# Stepwise mutation of a nanobody against mitochondrial elongation factor Ts

The starting design is a 120-residue nanobody that sits against helices and loops of mitochondrial elongation factor Ts (tsfm) from Dictyostelium discoideum. All structures and outcomes described here are computed predictions, unverified by measurement.

Target sequence: PTELVVQLRKKTQSPVQECKKALQASNNDMDGAIKWLLEKGKATAEKLKSRVSAEGIISVLVDSGSGKAVILEMNSETDFVSRGDIFRNLARDISKATLSNPISGGKLAENGILELDPTQVENIYPIKINITNEDGVAEEMTIKDSIVRIVSKLRENIVIRRASFIQPLNNNNNNSKSYISSYAHDSTSEKKDVGRLGSIVQFEYQGDCNNMNSLKEFANQLAIHIVSNSPSVVTVNDIPSSVLEECKNNNKNPESLYDDMVLYEQSYMYSPDHSVKQYLEILSEKLGIKNLSVKTFRRYAIGETAERV

Starting nanobody: QLQLVESGGGLVQAGGSMRLSCAASGTFSDYAMGWHRQAPGKQRELVARIYIGSQEYDDSVKGRFTISRDNTKNTVYLQMNSLKVEDTAVYYCAAGEYTGRNSGWEYDYWGQGTQVTVSS

Predicted complex (target, then binder):
């Protein structure tokens, strides 16, 4: 009946025609119809799973209170889907759920950032989603189930390609303080939390900052610098030995890598007469703090690590 | 069930602008929506379509036409700028099921159409 279709649609945010099919298949039993729609969504998502998904967005989120941050790449098959509100809101909600819930597993990188396995992210519970901007009804589920529902609705494969997580500093070992900034390039977006490029940056320092607004402004500007200048490591000592060996085997000076790869050696976008390293020293002295440094960062760009055929 | 009523058509000079509206008789938030047009002696063709915040346009109107929707008013709009004589047609609003980006969407409901005439 029409009343049950309306109730099922509001509860599941499924198309009217699918709600009708679910109720027919379940003899108008609401719980049975919900199960039917879930199982159909899983079958659809499995059928689409192998499709190449090279379009997408980068989502960034910082929780200043807890000292945590996440950067996430989520891919779709086409830019039609990745430009859509459903897709972008799902990425935001996944980032919120990832930041808000315990992280188990993951690979600790040399710079202290945690590289998350997409499967670990998918198993996070709960995420609350709003598939349309009209209902306001949120349903709790795993991230995996939320992707299944959105894939079945949008009829395109959607994958979490990668995610990186910044953990809080360990305050028990010294008097270090931290600040985290982020940036998403929004050439077509009204919000700065999703885009085709993004970065997160963790700073560390000691002492009492005499002007937090100046520190925050610099932190935001460095996140933009990282997006624009594409460094891959913080210092020269962080350059992987395999990269140095390749440079040597090609009879190239390792210093030719510095402007391309090393954050501290790059000319600072907002004060070009200084390297980033030099500017950190200047600002540290100006703010009355010690050892202002970049502990870790991550930069993501759509399509830079395509793995599926 | 769902009724669609177009409005806003009429006569306009080339280079001018016009906004079409399509009012729906009920909630359409989950419907794929489209504007189609049919010029005399031609088949009906897609002009623009929208599904949940993402839009797509025929090449002949890209950059000149904008489709949008207001779910609080159950209305879809087509803003037409820099109109050409070739844009003369009956414009139809349609609603249906999204079947994937690479498909012709399944439009179950159609409006009666509104005439747009562009004079030189």
């Amino acid at each position: 009946p029409t009343e049950l279709v309306v109730q099922l649609r509001k509860k599941t945010q499924s198309p009217v025609q699918e709600c009708k099919k679910a109720l027919q298949a379940s003899n108008n039993d609401m719980d049975g119809a919900i199960k039917w729609l879930l199982e159909k969504g899983k079958a659809t998502a499995e059928k689409l799973k192998s499709r190449v998904s090279a379009e997408g967005i980068i989502s960034v989120l910082v929780d200043s209170g807890s000292g945590k941050a996440v950067i996430l790449e989520m891919n779709s098959e086409t830019d039609f889907v990745s430009r859509g509100d459903i897709f972008r809101n799902l990425a935001r909600d996944i980032s919120k759920a990832t930041l808000s819930n315990p992280i188990s597993g993951g690979k600790l990188a040399e710079n202290g950032i945690l590289e998350l396995d997409p499967t670990q992210v998918e198993n996070i519970y709960p995420i609350k989603i709003n598939i349309t901007n009209e209902d306001g009804v949120a349903e709790e589920m795993t991230i995996k189930d939320s992707i299944v529902r959105i894939v079945s609705k949008l009829r395109e494969n959607i994958v979490i390609r990668r995610a990186s997580f910044i953990q809080p500093l360990n305050n028990n070992n010294n008097n270090s303080k931290s600040y985290i900034s982020s940036y998403a390039h929004d050439s077509t977006s009204e919000k700065k939390d999703v885009g085709r490029l993004g970065s997160i940056v963790q700073f560390e320092y000691q002492g009492d900052c005499n002007n937090m607004n100046s520190l925050k402004e610099f932190a935001n500007q460095l996140a933009i610098h990282i997006v624009s200048n594409s460094p891959s490591v913080v210092t020269v000592n962080d350059i992987p030995s395999s990269v140095l060996e390749e440079c040597k085997n090609n009879n190239k000076n390792p210093e030719s890598l510095y402007d391309d790869m090393v954050l501290y050696e790059q000319s600072y976008m907002y004060s070009p007469d200084h390297s980033v390293k030099q500017y950190l020293e200047i600002l540290s002295e100006k703010l009355g703090i010690k050892n202002l440094s970049v502990k870790t960062f991550r930069r993501y760009a759509i399509g830079e690590t395509a793995e599926r055929v | 069930q769902l009724q669609l009523v177009e409005s806003g058509g009429g006569l306009v000079q080339a280079g001018g602008s016009m906004r079409l509206s399509c009012a729906a008789s009920g909630t359409f938030s989950d419907y794929a929506m489209g504007w189609h047009r049919q010029a005399p002696g031609k088949q009906r063709e897609l002009v623009a379509r929208i599904y949940i915040g993402s839009q797509e346009y025929d090449d002949s109107v890209k950059g000149r036409f904008t489709i949008s929707r207001d779910n609080t008013k159950n209305t879809v709009y087509l803003q037409m700028n820099s109109l050409k004589v070739e844009d003369t047609a009956v414009y139809y609003c349609a609603a249906g099921e999204y079947t994937g980006r690479n498909s012709g969407w399944e439009y179950d409901y159609w409006g009666q159409g509104t005439q747009v005439t562009v004079s030189s």

Residues are numbered sequentially along each chain, not by an antibody scheme.

All three binding loops reach the target. In CDR1, Ser29 hydrogen-bonds to target Glu134, and Asp30 forms a salt bridge with target Lys153. In CDR2, the backbones of Ile52 and Gln55 hydrogen-bond to target Asp85 and Arg83, respectively. In CDR3, Glu97 pairs with target Arg155. The target's Phe80 is a hub, surrounded by binder Ser54, Glu56, Tyr98, Arg101 and Trp105.

Each variant is made from, and compared with, the best design so far, called the parent.

## 1. Gly100 to Glu

The Gly100 to Glu variant is predicted to bind far less tightly than the parent. In CDR3, Gly100 only grazes target Arg155, and with glutamate there the binder has no reliable placement. Glycine may be needed for its small size or for the backbone shapes it allows. The parent is kept.

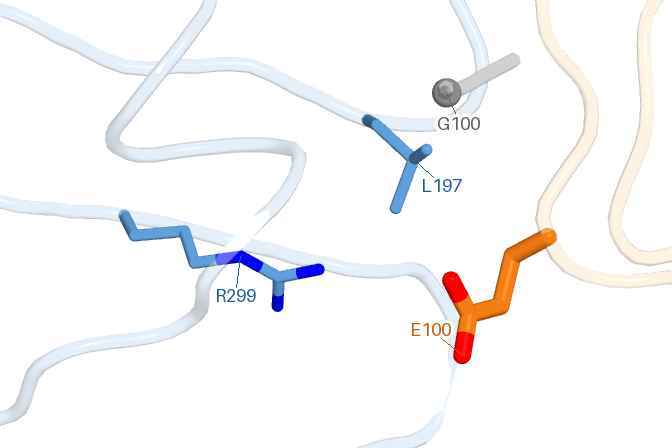
Gly100 to Glu, with the old binder overlaid on the new pose, the old residue in gray, the new in orange, and target Leu197 and Arg299 in blue. These views use one predicted model apiece and draw its polar contacts as dashes; only those that persist from model to model count as bonds in the text.

## 2. Glu56 to Ser

Modelling Glu56 to Ser suggests much poorer binding. The CDR2 glutamate lies against target Phe80, whereas the serine variant yields no trustworthy complex. Serine gives up both reach and negative charge, and either loss could matter. Glu56 stays.

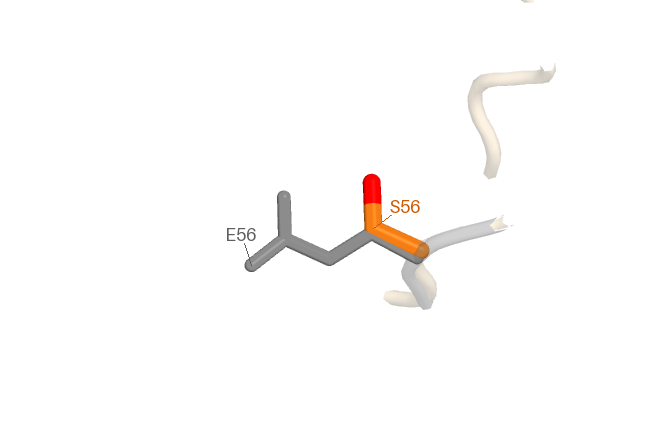
Glu56 to Ser, with the old binder overlaid on the new pose.

## 3. Glu56 to Asp

Once Glu56 is changed to Asp, the predicted interaction is strengthened. Aspartate still rests on target Phe80, and nearby binder Ser54 gains a hydrogen bond and packing with target Arg83. Shortening the side chain by one carbon while keeping its charge may let CDR2 settle closer to this helix. This variant becomes the parent.

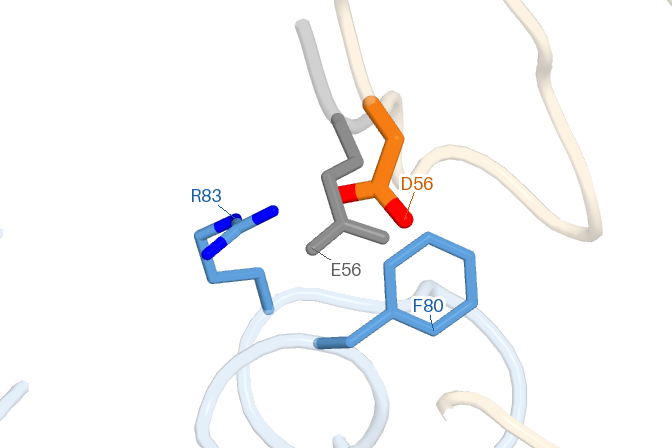
Glu56 to Asp, with target Phe80 and Arg83.

## 4. Arg101 to Val and Asp108 to Gln

The binder bearing Arg101 to Val and Asp108 to Gln is expected to stick far worse than the parent. Beforehand, Arg101 touches target Thr78 and Asp108 hydrogen-bonds to target Gln17. Afterward, the binding position is uncertain. Both contacts may suffer, but the effects of these two CDR3 mutations cannot be separated. Neither is kept.

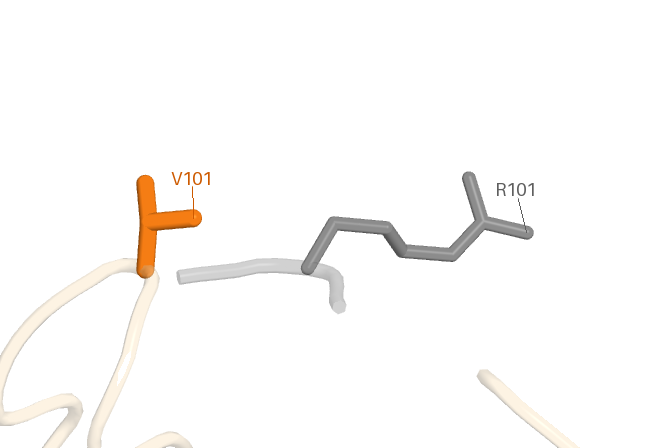
Arg101 to Val, with the old binder superimposed on the new pose.

## 5. Gly100 to Leu

Introducing Gly100 to Leu sharply lowers predicted affinity. The parent's glycine brushes target Arg155, while the leucine variant cannot be placed with confidence. Since a charged and a hydrophobic replacement both fare badly, the likely problem is bulk or loop geometry. Glycine is retained.

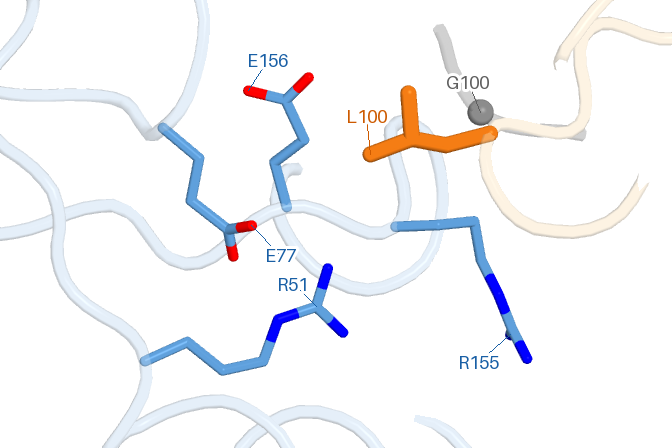
Gly100 to Leu, with target Arg51, Glu77, Arg155 and Glu156.

## 6. Asp56 to Asn

With Asp56 to Asn, computed affinity falls far below the parent's. Aspartate contacts target Phe80, but asparagine gives no dependable arrangement despite its similar size. Together with the serine result, this suggests that negative charge matters here, perhaps because target Arg83 is nearby. Asp56 remains.

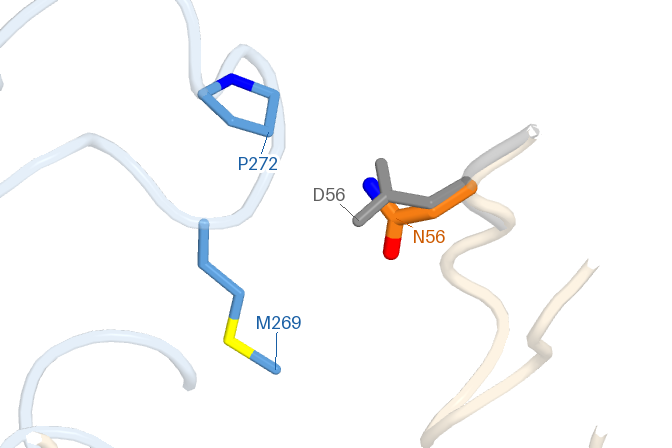
Asp56 to Asn, with the old binder overlaid on the new pose and target Met269 and Pro272 drawn.

## 7. Ser54 to Phe, Arg101 to Met and Glu106 to Ser

The variant combining Ser54 to Phe, Arg101 to Met and Glu106 to Ser is predicted to bind much less tightly. In the parent, Ser54 hydrogen-bonds to the target's Arg83 and Phe80 backbone, Arg101 meets target Thr78, and Glu106 has no consistent partner. The variant has no convincing bound structure.

Replacing a small hydrogen-bonding residue with a bulky ring is a plausible cause, although nothing isolates it. All three mutations are dropped.

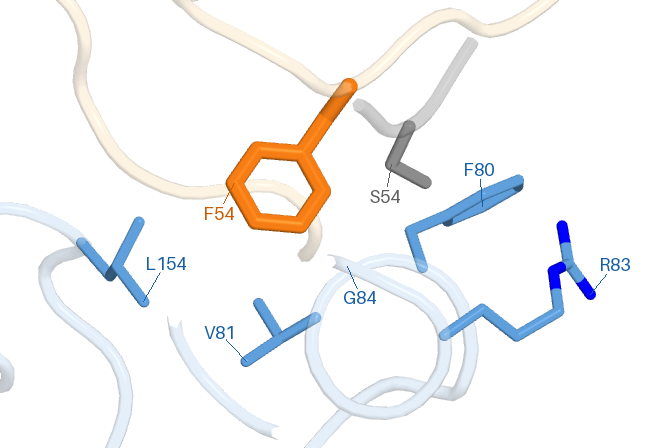
Ser54 to Phe, with target Phe80, Val81, Arg83, Gly84 and Leu154.

## 8. Gln55 to Thr, Thr99 to Met and Arg101 to Leu

Modelling Gln55 to Thr, Thr99 to Met and Arg101 to Leu together suggests far better binding. Thr55 preserves the backbone hydrogen bond to target Arg83. Met99 lies against target Arg155, where threonine had no lasting contact. Leu101 trades arginine's packing on target Thr78 for glancing contacts with target Arg51, Glu77, Thr78 and Arg155. Elsewhere, binder Ser29 and Tyr98 stop packing against target Glu134 and Phe80, respectively.

Methionine's flexible, nonpolar chain can lie along an arginine, and removing a positive charge near two target arginines may also help. No single mutation can take the credit, and all three pass into the new parent.

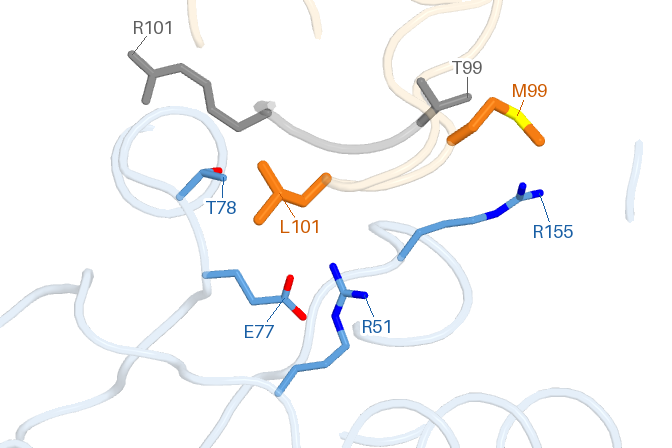
Arg101 to Leu and Thr99 to Met, with the old binder overlaid on the new pose and target Arg51, Glu77, Thr78 and Arg155 drawn.

## 9. Ile52 to Asn

Once Ile52 is changed to Asn, the predicted interaction is weakened. In CDR2, isoleucine sits against target Gly84, Ile86 and Leu154 and pairs its backbone with that of target Asp85. Asparagine keeps all but the Leu154 contact, adding packing against Asp85 and a hydrogen bond to the Ile86 backbone.

Binder Ser29 shifts its hydrogen bonding from target Glu134 to Asn133, binder Asp30 picks up target Gln13, and binder Asp56 loses the salt bridge it makes with target Arg83 in the parent. The new polar contacts apparently do not repay the losses, so Ile52 stays.

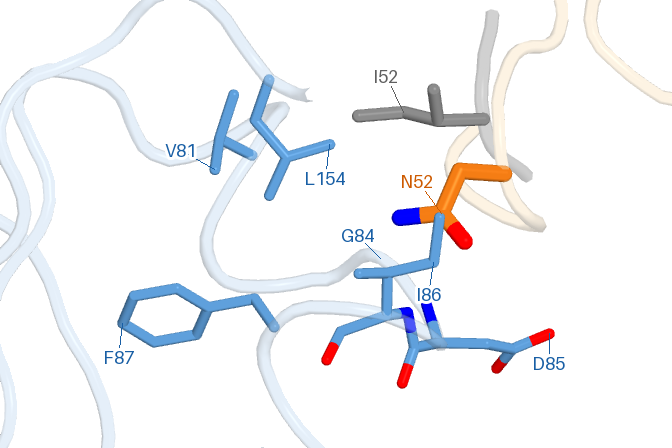
Ile52 to Asn, with target Val81, Gly84, Asp85, Ile86, Phe87 and Leu154.

## 10. Tyr98 to Phe

The binder bearing Tyr98 to Phe is expected to hold the target far more weakly. In this parent, the CDR3 tyrosine leans on target Glu156 and hydrogen-bonds to it. With phenylalanine, no clear binding mode emerges. Only the hydroxyl is removed, which suggests that its hydrogen bonding supports the interface or the loop's shape. Tyrosine is kept.

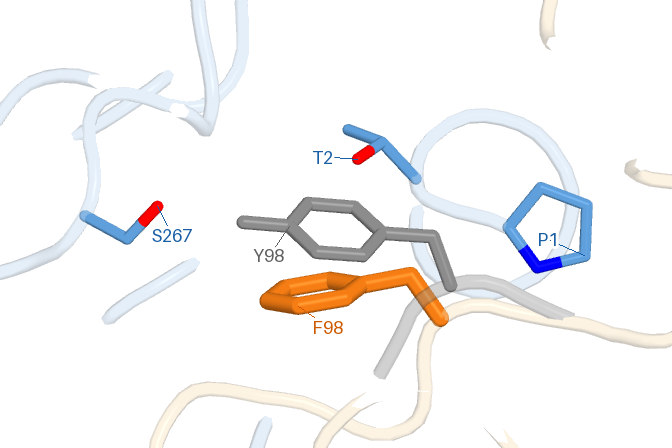
Tyr98 to Phe, with the old binder overlaid on the new pose and target Pro1, Thr2 and Ser267 drawn.

## 11. Ile52 to Leu

Introducing Ile52 to Leu greatly lowers predicted affinity. Isoleucine's fit against target Gly84, Ile86 and Leu154 gives way to an uncertain placement. The two side chains differ only in where they branch, so hydrophobicity alone seems insufficient, and shape probably matters. The parent is unchanged.

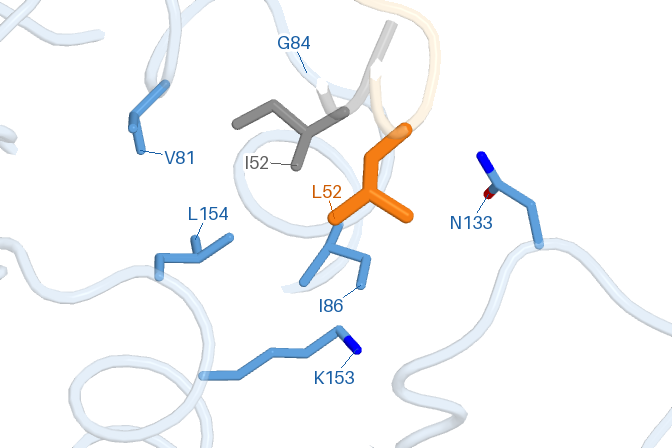
Ile52 to Leu, with target Val81, Gly84, Ile86, Asn133, Lys153 and Leu154.

## 12. Tyr51 to Glu

With Tyr51 to Glu, computed affinity drops steeply. The binder's Tyr51, in CDR2, rests against target Phe80, and the glutamate variant has no credible pose. A charged carboxylate is probably a poor substitute for an aromatic ring beside that nonpolar side chain. Tyr51 remains.

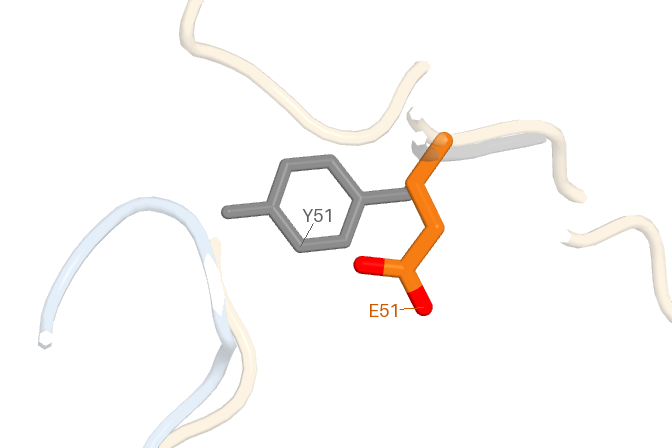
Tyr51 to Glu, with the old binder superimposed on the new pose.

## 13. Ile52 to Asp

The Ile52 to Asp variant is predicted to bind more tightly than the parent. Aspartate gives up target Leu154 but keeps the backbone pairing with target Asp85 and nestles against Gly84, Asp85 and Ile86. It adds hydrogen bonds to the target's Asn133 and to the backbone of Asp85 and Ile86.

Binder Tyr98 moves from target Glu156 onto Phe80 and Leu154, so its Glu156 hydrogen bond appears dispensable. Binder Leu101 also reaches Phe80, while binder Asp56 loses its salt bridge with target Arg83.

A short carboxylate is well suited to accepting hydrogen bonds from backbone amides at the start of a helix. That may explain why it outdoes asparagine despite the like charge of target Asp85. This variant becomes the parent.

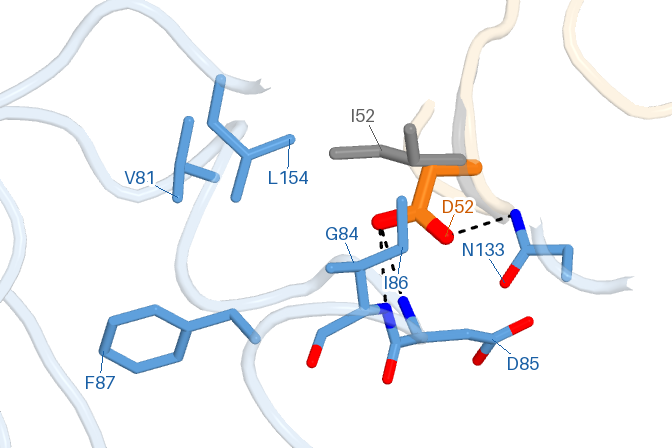
Ile52 to Asp, with target Val81, Gly84, Asp85, Ile86, Phe87, Asn133 and Leu154.

## 14. Asp52 to Lys

Modelling Asp52 to Lys suggests far poorer binding. Aspartate hydrogen-bonds to target Asp85, Ile86 and Asn133, whereas lysine leaves the complex poorly defined. Although its charge complements Asp85, lysine is long and its side chain cannot accept those hydrogen bonds, which probably outweighs any attraction. Asp52 is retained.

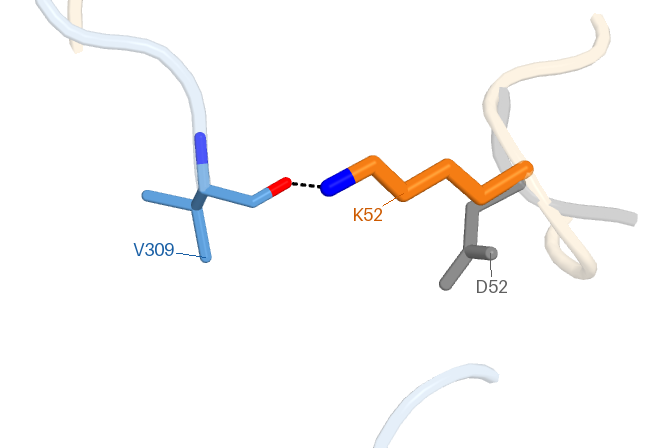
Asp52 to Lys, with the old binder overlaid on the new pose and target Val309 drawn.

## The resulting design

The best design overall is variant 13, carrying Ile52 to Asp, Gln55 to Thr, Glu56 to Asp, Thr99 to Met and Arg101 to Leu. It is predicted to bind far better than the start, with moderate confidence in the modelled interface.

Final sequence: QLQLVESGGGLVQAGGSMRLSCAASGTFSDYAMGWHRQAPGKQRELVARIYDGSTDYDDSVKGRFTISRDNTKNTVYLQMNSLKVEDTAVYYCAAGEYMGLNSGWEYDYWGQGTQVTVSS

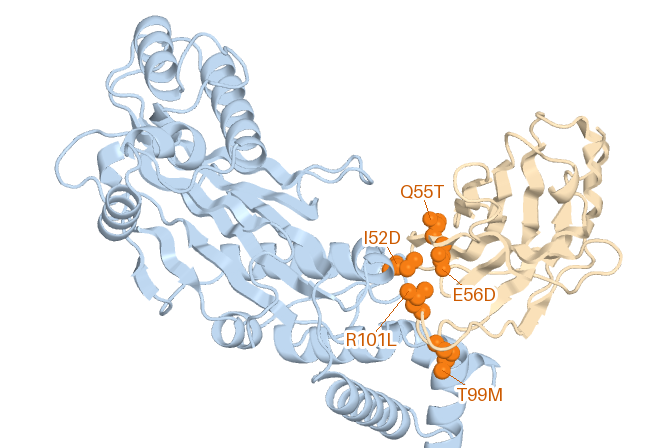
The whole final complex, with the target pale blue, the binder pale orange and side chains that differ from the start as orange spheres.

## What this target wants from a binder

The predictions favor enclosing target Phe80, here with binder Tyr51, Ser54, Asp56, Tyr98, Leu101 and Trp105. In CDR2 they favor short acidic side chains: aspartate at 52 to engage the backbone of target Asp85 and Ile86, and aspartate at 56 beside Phe80. A small hydrogen-bonding residue probably suits position 54.

In CDR3 they favor tyrosine at 98 and glycine at 100. Nonpolar Met99 and Leu101, against target Arg155 and Thr78, are supported only as a set with Thr55.

The predictions argue against glutamate at binder position 51, serine or asparagine at 56, loss of the hydroxyl at 98 and added bulk at 100. At 52 they disfavor asparagine and especially leucine and lysine, suggesting that fitting the target's backbone counts for more there than complementing its nearest charge.